A valine on a strand of the Drosophila ficolin-2-like protein offers a binder both a greasy side chain and a backbone open to hydrogen bonding. Around it lie other hydrophobic residues and loops rich in aspartate. The binder at this site is a 124-residue nanobody. All the structures and effects described here are computed predictions, and real binding may differ.

The target, possibly one domain of the full protein: MQQSIEEKNQQISKLQNDVKNCEVKLEALKEKPIIGCTSFGDDPGVHQISFSNYSFDAICDSETAGPGWTVIQQRINGKEDFNRNWTTYREGFGSFDGDFFLGLEKIHRLTRFKPHELYIYLEKFDGKIEYARYQQFAIAGESDEYKLSISGCSGNATDMLSKNNNNKKFSTYDRDNDGWNDGNCALKHLGGWWYSDRSSKLESHRDLEKWIKIPESISSIDKQ

The starting nanobody: QVQLVESVGGLVQPGDSLRLSCAASGPNFRFYSMAWFRQVPGKEREFVSHITGSGKTEYADSVEGRFTISRDSAKRTVYLQMNTLAPEDTAAYYCAATIRYSSRPYEPESYSSWGQGTLVTVSS

The two are predicted to dock like this:
Amino acid sequence: MQQSIEEKNQQISKLQNDVKNCEVKLEALKEKPIIGCTSFGDDPGVHQISFSNYSFDAICDSETAGPGWTVIQQRINGKEDFNRNWTTYREGFGSFDGDFFLGLEKIHRLTRFKPHELYIYLEKFDGKIEYARYQQFAIAGESDEYKLSISGCSGNATDMLSKNNNNKKFSTYDRDNDGWNDGNCALKHLGGWWYSDRSSKLESHRDLEKWIKIPESISSIDKQ
Amino acid sequence: QVQLVESVGGLVQPGDSLRLSCAASGPNFRFYSMAWFRQVPGKEREFVSHITGSGKTEYADSVEGRFTISRDSAKRTVYLQMNTLAPEDTAAYYCAATIRYSSRPYEPESYSSWGQGTLVTVSS
Repeated sequence: MQQSIEEKNQQISKLQNDVKNCEVKLEALKEKPIIGCTSFGDDPGVHQISFSNYSFDAICDSETAGPGWTVIQQRINGKEDFNRNWTTYREGFGSFDGDFFLGLEKIHRLTRFKPHELYIYLEKFDGKIEYARYQQFAIAGESDEYKLSISGCSGNATDMLSKNNNNKKFSTYDRDNDGWNDGNCALKHLGGWWYSDRSSKLESHRDLEKWIKIPESISSIDKQ
Repeated sequence: QVQLVESVGGLVQPGDSLRLSCAASGPNFRFYSMAWFRQVPGKEREFVSHITGSGKTEYADSVEGRFTISRDSAKRTVYLQMNTLAPEDTAAYYCAATIRYSSRPYEPESYSSWGQGTLVTVSS
């Protein structure tokens, strides 16, 4: 009798775990985007990105690196102030006609469920064009301070991210999540970023553009 | 905010050709859809042609086969090549632009920026 009760209790615990795991998978499927920039192919411009219960506008770029890219940051006239607080970086700021940052929460939702690439296009002040492309790009949710996951750099620009910023949390002047014990990198460098410690890699926000591409092949989302 | 400047139009004879251009100021030309409209005094603006940032084109029935819209990203310019002009093509021609996708490119309300217009006269 005592062993039979113990066996039933072990079965109940296993079933409770199975239900929790299933509920997690169900909620993740509800966050899957329905319509992204890949749905608009060769129609560039501002489009609505749609999830089952959420949508937002974004620029779809079909020229710089091919079709299907979502512009997550643009610096083209230098008029937008990028020294913003946590809430503003979370929600996004700027204008599609000029400089903007899409918003950390939107970027998280884009990169949460699908494999993504990042394309960084740079036009330096002397007119020289450089780029960096990352095969893996995602950021975690706000509860993990939008922690950066990035790897697989190629292109002719210096790798600005994978060596120093991978697995780092996002910081703003009003929320210090960096590894610098005696200060705040975002306060020192006048902008939000995934700082390590005394990182000075975020020197200029001018002429920096970043893109997310949602790959068409998702058949390998076999992560349970 | 994109600014649009059309080329000088002209006075031509029936059967002549004329090419209009519209220069766009500012970055992000690749994201803009561009269009030409025309207006005869006392009438509503009439859709002429549309071109997306990727180069897809549309034409009003009245000009299809005679007019060609094109764009040059390096010069940030859109062109309207008007062939086989007739007196009914006499109008003020306006360049328009929008960064927003629209399923109704023939409607003036789809465009956020407009040029000042240029007069094309086809003598009778």

Residues are numbered sequentially along each chain, not by an antibody scheme. The nanobody's CDR3 loop runs alongside that valine, Val46, while CDR1 covers target Ile59 and Asp61 and CDR2 meets target Asp42 and Asp43. Each variant is made from the best design so far, its parent.

What happens when G53P in CDR2 is paired with I99L in CDR3? The variant ranks worse. Proline rests against target Pro44, which the glycine only grazed. Leucine keeps the backbone hydrogen bond to target Val46 and the contact with Phe96, but trades packing on Val46 for Asp97. Either mutation could be responsible.

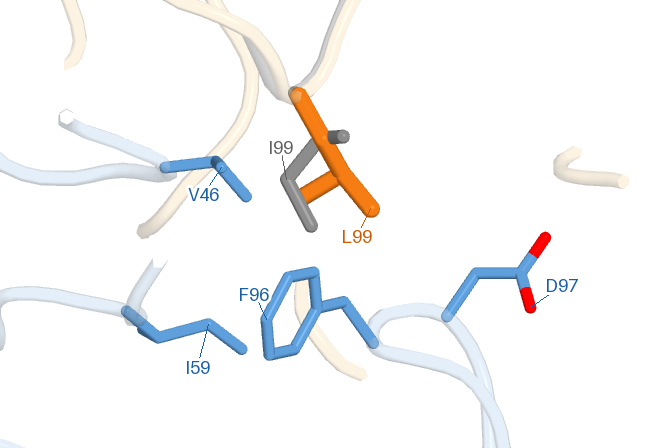
I99L, with the old side chain in gray, the new one in orange, and target Val46, Ile59, Phe96 and Asp97 in blue. These views use one predicted model apiece and draw its polar contacts as dashes; the text follows the consensus of the predictions, so the two can differ.

How does G53P do alone? It is expected to be a weaker binder than the parent. The variant has no reliable placement, so its contact with target Pro44 is unknown. Glycine allows backbone shapes that proline forbids, and CDR2 may need one of them.

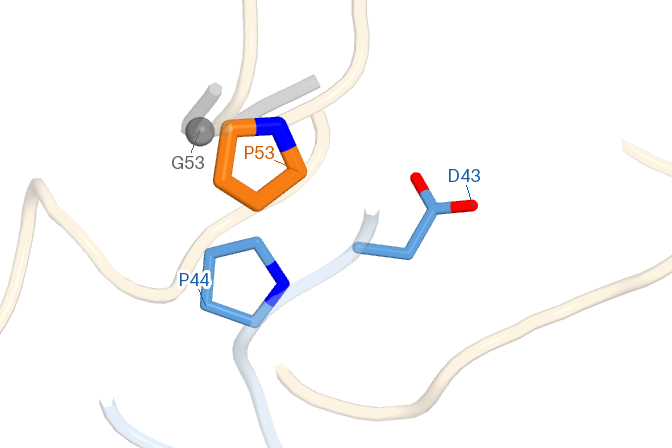
G53P beside target Asp43 and Pro44.

What about a proline in CDR3, I99P? This is predicted to be very harmful, and no clear binding arrangement emerges. The parent's Ile99 packs against target Val46 and Phe96 and pairs backbone to backbone with Val46. Proline lacks an amide hydrogen and constrains the chain, which probably disrupts that pairing.

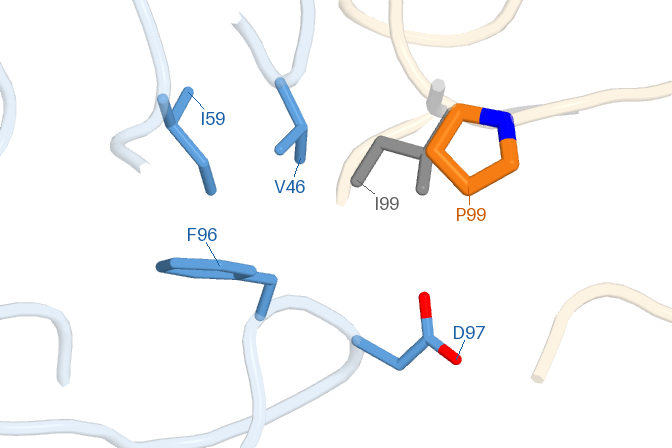
I99P laid onto the parent's pose, near target Val46, Ile59, Phe96 and Asp97.

And if G53P comes with K56S, also in CDR2? The pair ranks far worse, with no dependable pose. In the parent, Lys56 forms salt bridges with target Asp42 and Asp43, which a short, neutral serine cannot replace. Since G53P alone costs less, losing the lysine seems to add to the damage.

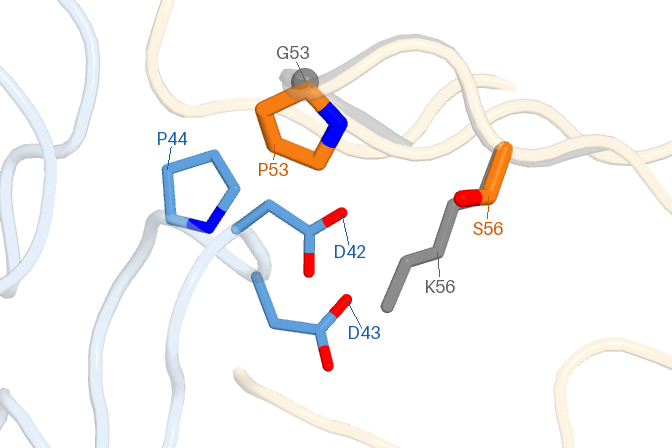
G53P and K56S overlaid on the parent's pose, with target Asp42, Asp43 and Pro44.

What does F31Y in CDR1 do together with I99L? This variant is expected to be a stronger binder, and it becomes the parent. Tyr31 keeps the phenylalanine's packing against target Ile59 and Asp61 and adds a hydrogen bond to Asp61, a natural partner for its hydroxyl. Leu99 retains the isoleucine's contacts with target Val46 and Phe96 and also reaches Asp97, which gains a hydrogen bond from the backbone of binder Gln1. The credit cannot be divided between the mutations.

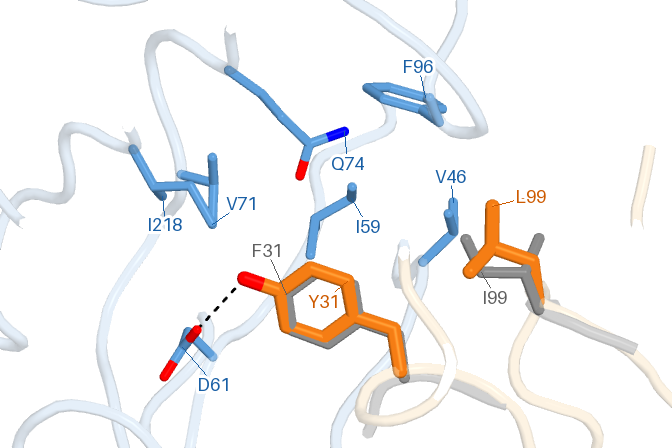
F31Y and I99L among target Val46, Ile59, Asp61 and Phe96.

How does the new parent respond to S54I in CDR2 and Y101L in CDR3? The combination is predicted to be very harmful and leaves the binding geometry uncertain. Ser54 hydrogen-bonds to the backbone of target Asp42, which isoleucine's side chain cannot do. Tyr101 lies against target His47 and pairs with the Val46 backbone. Leucine could keep that backbone bond, but may fit the histidine less well than a flat ring does.

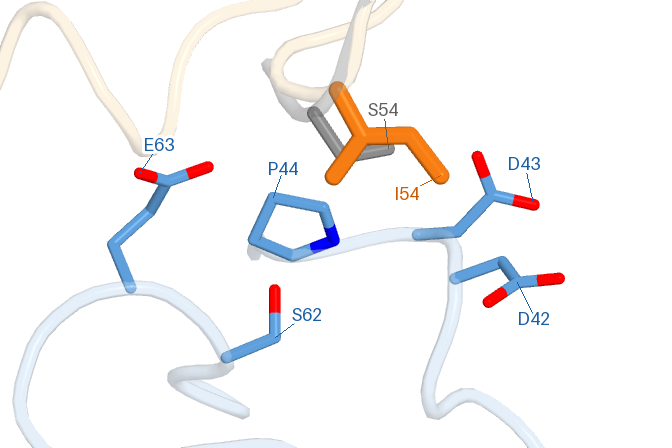
S54I near target Asp42, Asp43, Pro44, Ser62 and Glu63.

What if Y31G and L99G put glycine into CDR1 and CDR3? The result ranks far worse and cannot be placed with confidence. Gone are the ring that covered target Ile59 and Asp61 and the side chain that touched Val46, Phe96 and Asp97. Lost packing and floppier loops are both plausible causes.

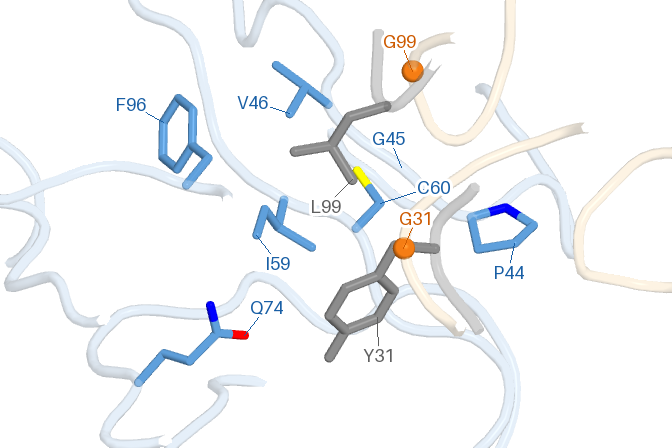
Y31G and L99G laid onto the parent's pose, near target Val46, Ile59 and Phe96.

Where do Y32E in CDR1 and K56L in CDR2 lead? This variant is expected to be a much weaker binder, and its pose is unresolved. In the parent, Tyr32 only brushes target Asp97, while Lys56 forms a salt bridge with Asp42. Adding a negative charge and removing a positive one probably suits this acidic surface poorly, though the effects are not separated.

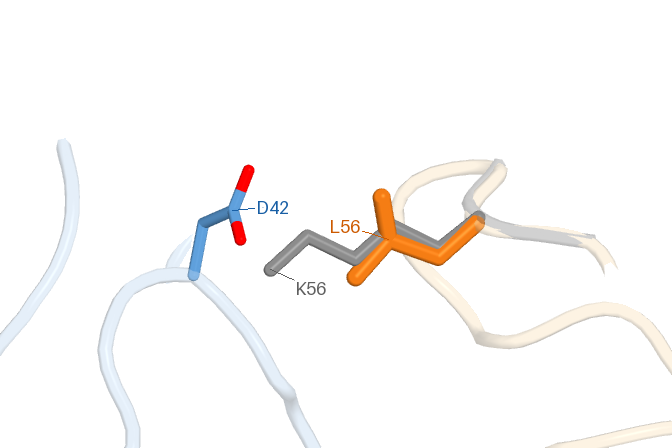
K56L overlaid on the parent's pose, beside target Asp42.

What comes of Y31F and Y32G, side by side in CDR1? Together they rank far worse, with no trustworthy pose. Phenylalanine gives up the hydrogen bond to target Asp61, but the starting design accommodates it, so suspicion falls on the glycine. Tyr32 has little contact with target Asp97, and its ring may instead support the loop's shape.

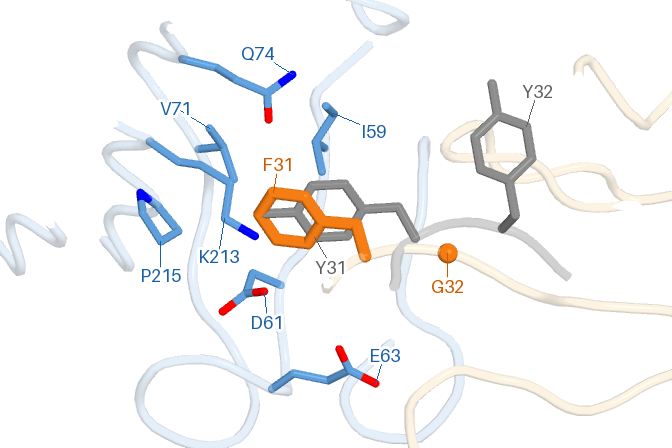
Y31F and Y32G with target Ile59, Asp61, Glu63, Val71 and Gln74.

Does E107L, further along CDR3, change anything? It is predicted to be harmless, ranking about level with the parent, and is not carried forward. Neither glutamate nor leucine makes lasting contact with the target, which may be why such different side chains do equally well.

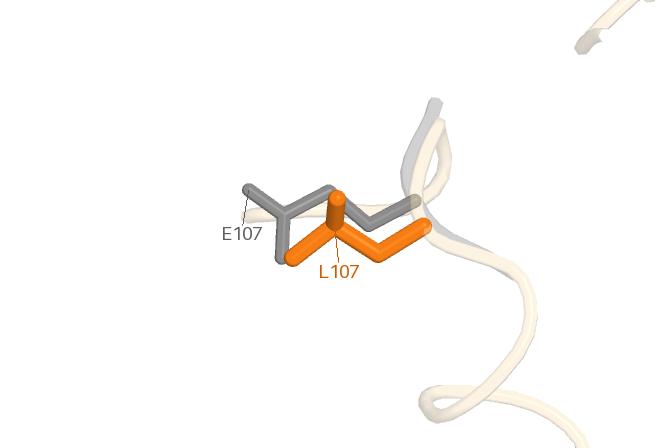
E107L, with no target residue close enough to draw.

What about T98S, which trims a methyl group from CDR3? The mutation is predicted to be helpful and joins the parent. Neither residue touches the target consistently, so contacts do not explain the gain. One possibility is that serine lets the loop settle more easily around neighboring Leu99.

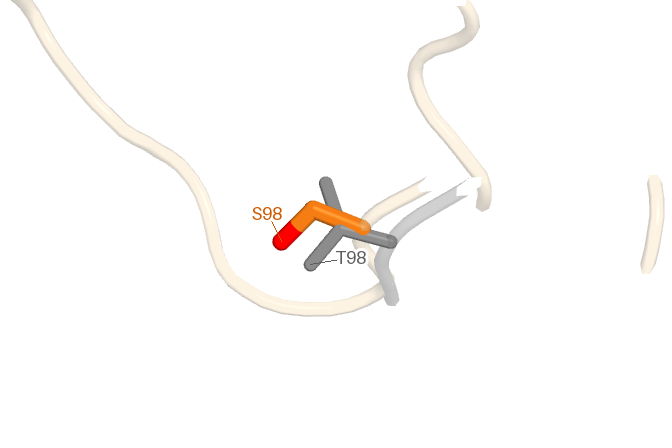
T98S, with no target residue near enough to show.

How do S33A in CDR1 and T52S in CDR2 fare? They rank better, and both are kept. Thr52 only skimmed target Asp43, whereas Ser52 hydrogen-bonds to the backbone of Asp42, perhaps because the unbranched side chain can aim its hydroxyl more freely. Binder position 33 has no stable target contact before or after, but an indirect contribution from alanine cannot be excluded.

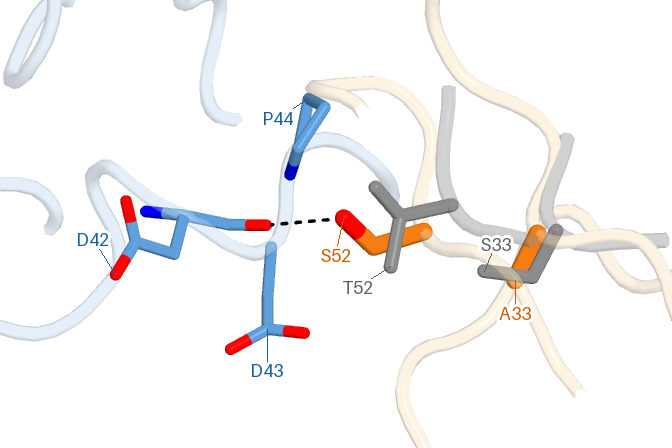
T52S and S33A with target Asp42, Asp43 and Pro44.

What does a large aromatic in CDR2, S54W, bring? The variant is expected to be a much weaker binder. Tryptophan keeps the serine's packing against target Asp42 and Pro44 and extends to Ser62 and Glu63. However, the hydrogen bond to the Asp42 backbone disappears, and binder Lys56 loses both its contact with Asp42 and its salt bridge to Asp43. Touching more surface apparently does not repay the loss of these polar interactions.

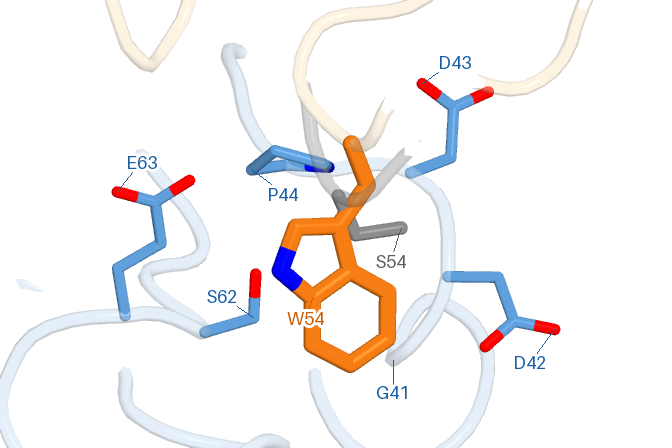
S54W among target Gly41, Asp42, Asp43, Pro44, Ser62 and Glu63.

What if K56R swaps one positive residue for another? The ranking is essentially unchanged, so the parent keeps its lysine. Arginine makes the same contact with target Asp42 and the same salt bridge to Asp43, suggesting that charge matters more here than exact shape. Binder Arg30 loses its hydrogen bond to target Thr64, with no evident net cost.

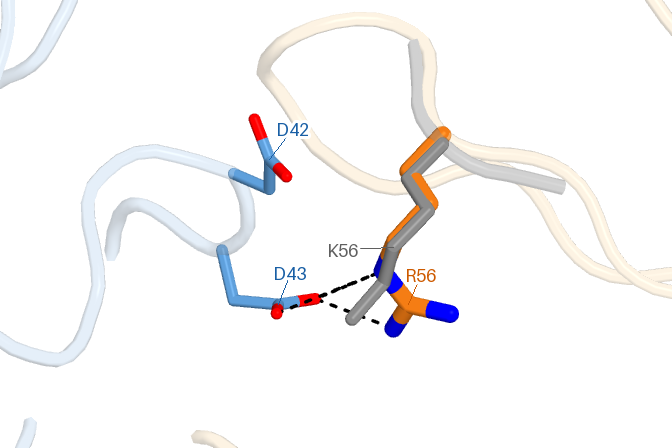
K56R beside target Asp42 and Asp43.

And a positive charge in CDR1, through Y31K? This is predicted to be very harmful, and the complex has no well-defined arrangement. In the current parent, Tyr31 rests on target Ile59 and Asp61, now without the earlier hydrogen bond. Lysine might seem a good match for the aspartate, but a thin, flexible chain probably cannot replace the ring's broad packing surface.

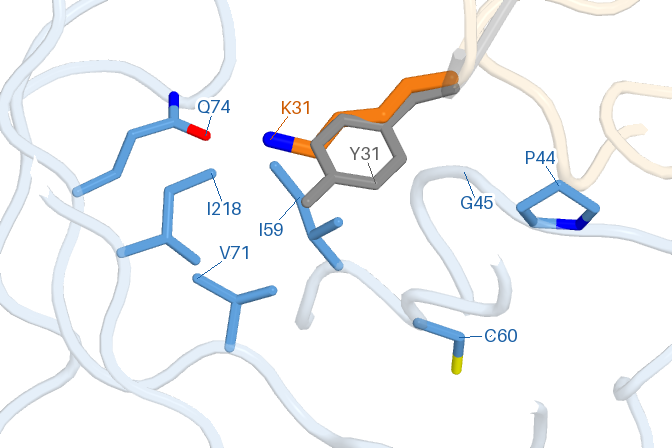
Y31K laid onto the parent's pose, near target Ile59, Cys60, Val71 and Gln74.

The best design overall carries F31Y, S33A, T52S, T98S and I99L. It ranks far better than the start, and its interface is predicted with confidence.

Its sequence: QVQLVESVGGLVQPGDSLRLSCAASGPNFRYYAMAWFRQVPGKEREFVSHISGSGKTEYADSVEGRFTISRDSAKRTVYLQMNTLAPEDTAAYYCAASLRYSSRPYEPESYSSWGQGTLVTVSS

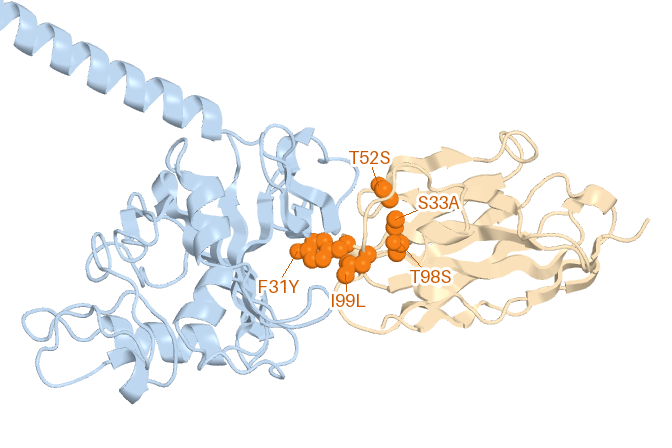
The final complex, with the target in pale blue, the binder in pale orange and the side chains that differ from the start as orange spheres.

Against this target, the predictions favor a CDR3 that pairs with the backbone of target Val46 through binder positions 99 and 101. In the best design, hydrophobic Leu99 covers target Val46 and Phe96, Arg100 forms a salt bridge with target Asp57, and the ring of Tyr101 meets target His47 and Asp43. In CDR1, they favor an aromatic residue at position 31 over target Ile59 and Asp61. Binder Pro27, Asn28 and Arg30 extend that surface, though like Arg100 they are never varied.

For the acidic loop at target Asp42 and Asp43, the preferred CDR2 has small hydrogen-bonding serines at 52 and 54, glycine at 53, and lysine or arginine at 56. The predictions argue against proline at binder positions 53 or 99, bulk at 54 and loss of the ring at 31. On the less direct evidence of paired mutations, they also disfavor removing the positive charge at 56 or the tyrosines at 32 and 101.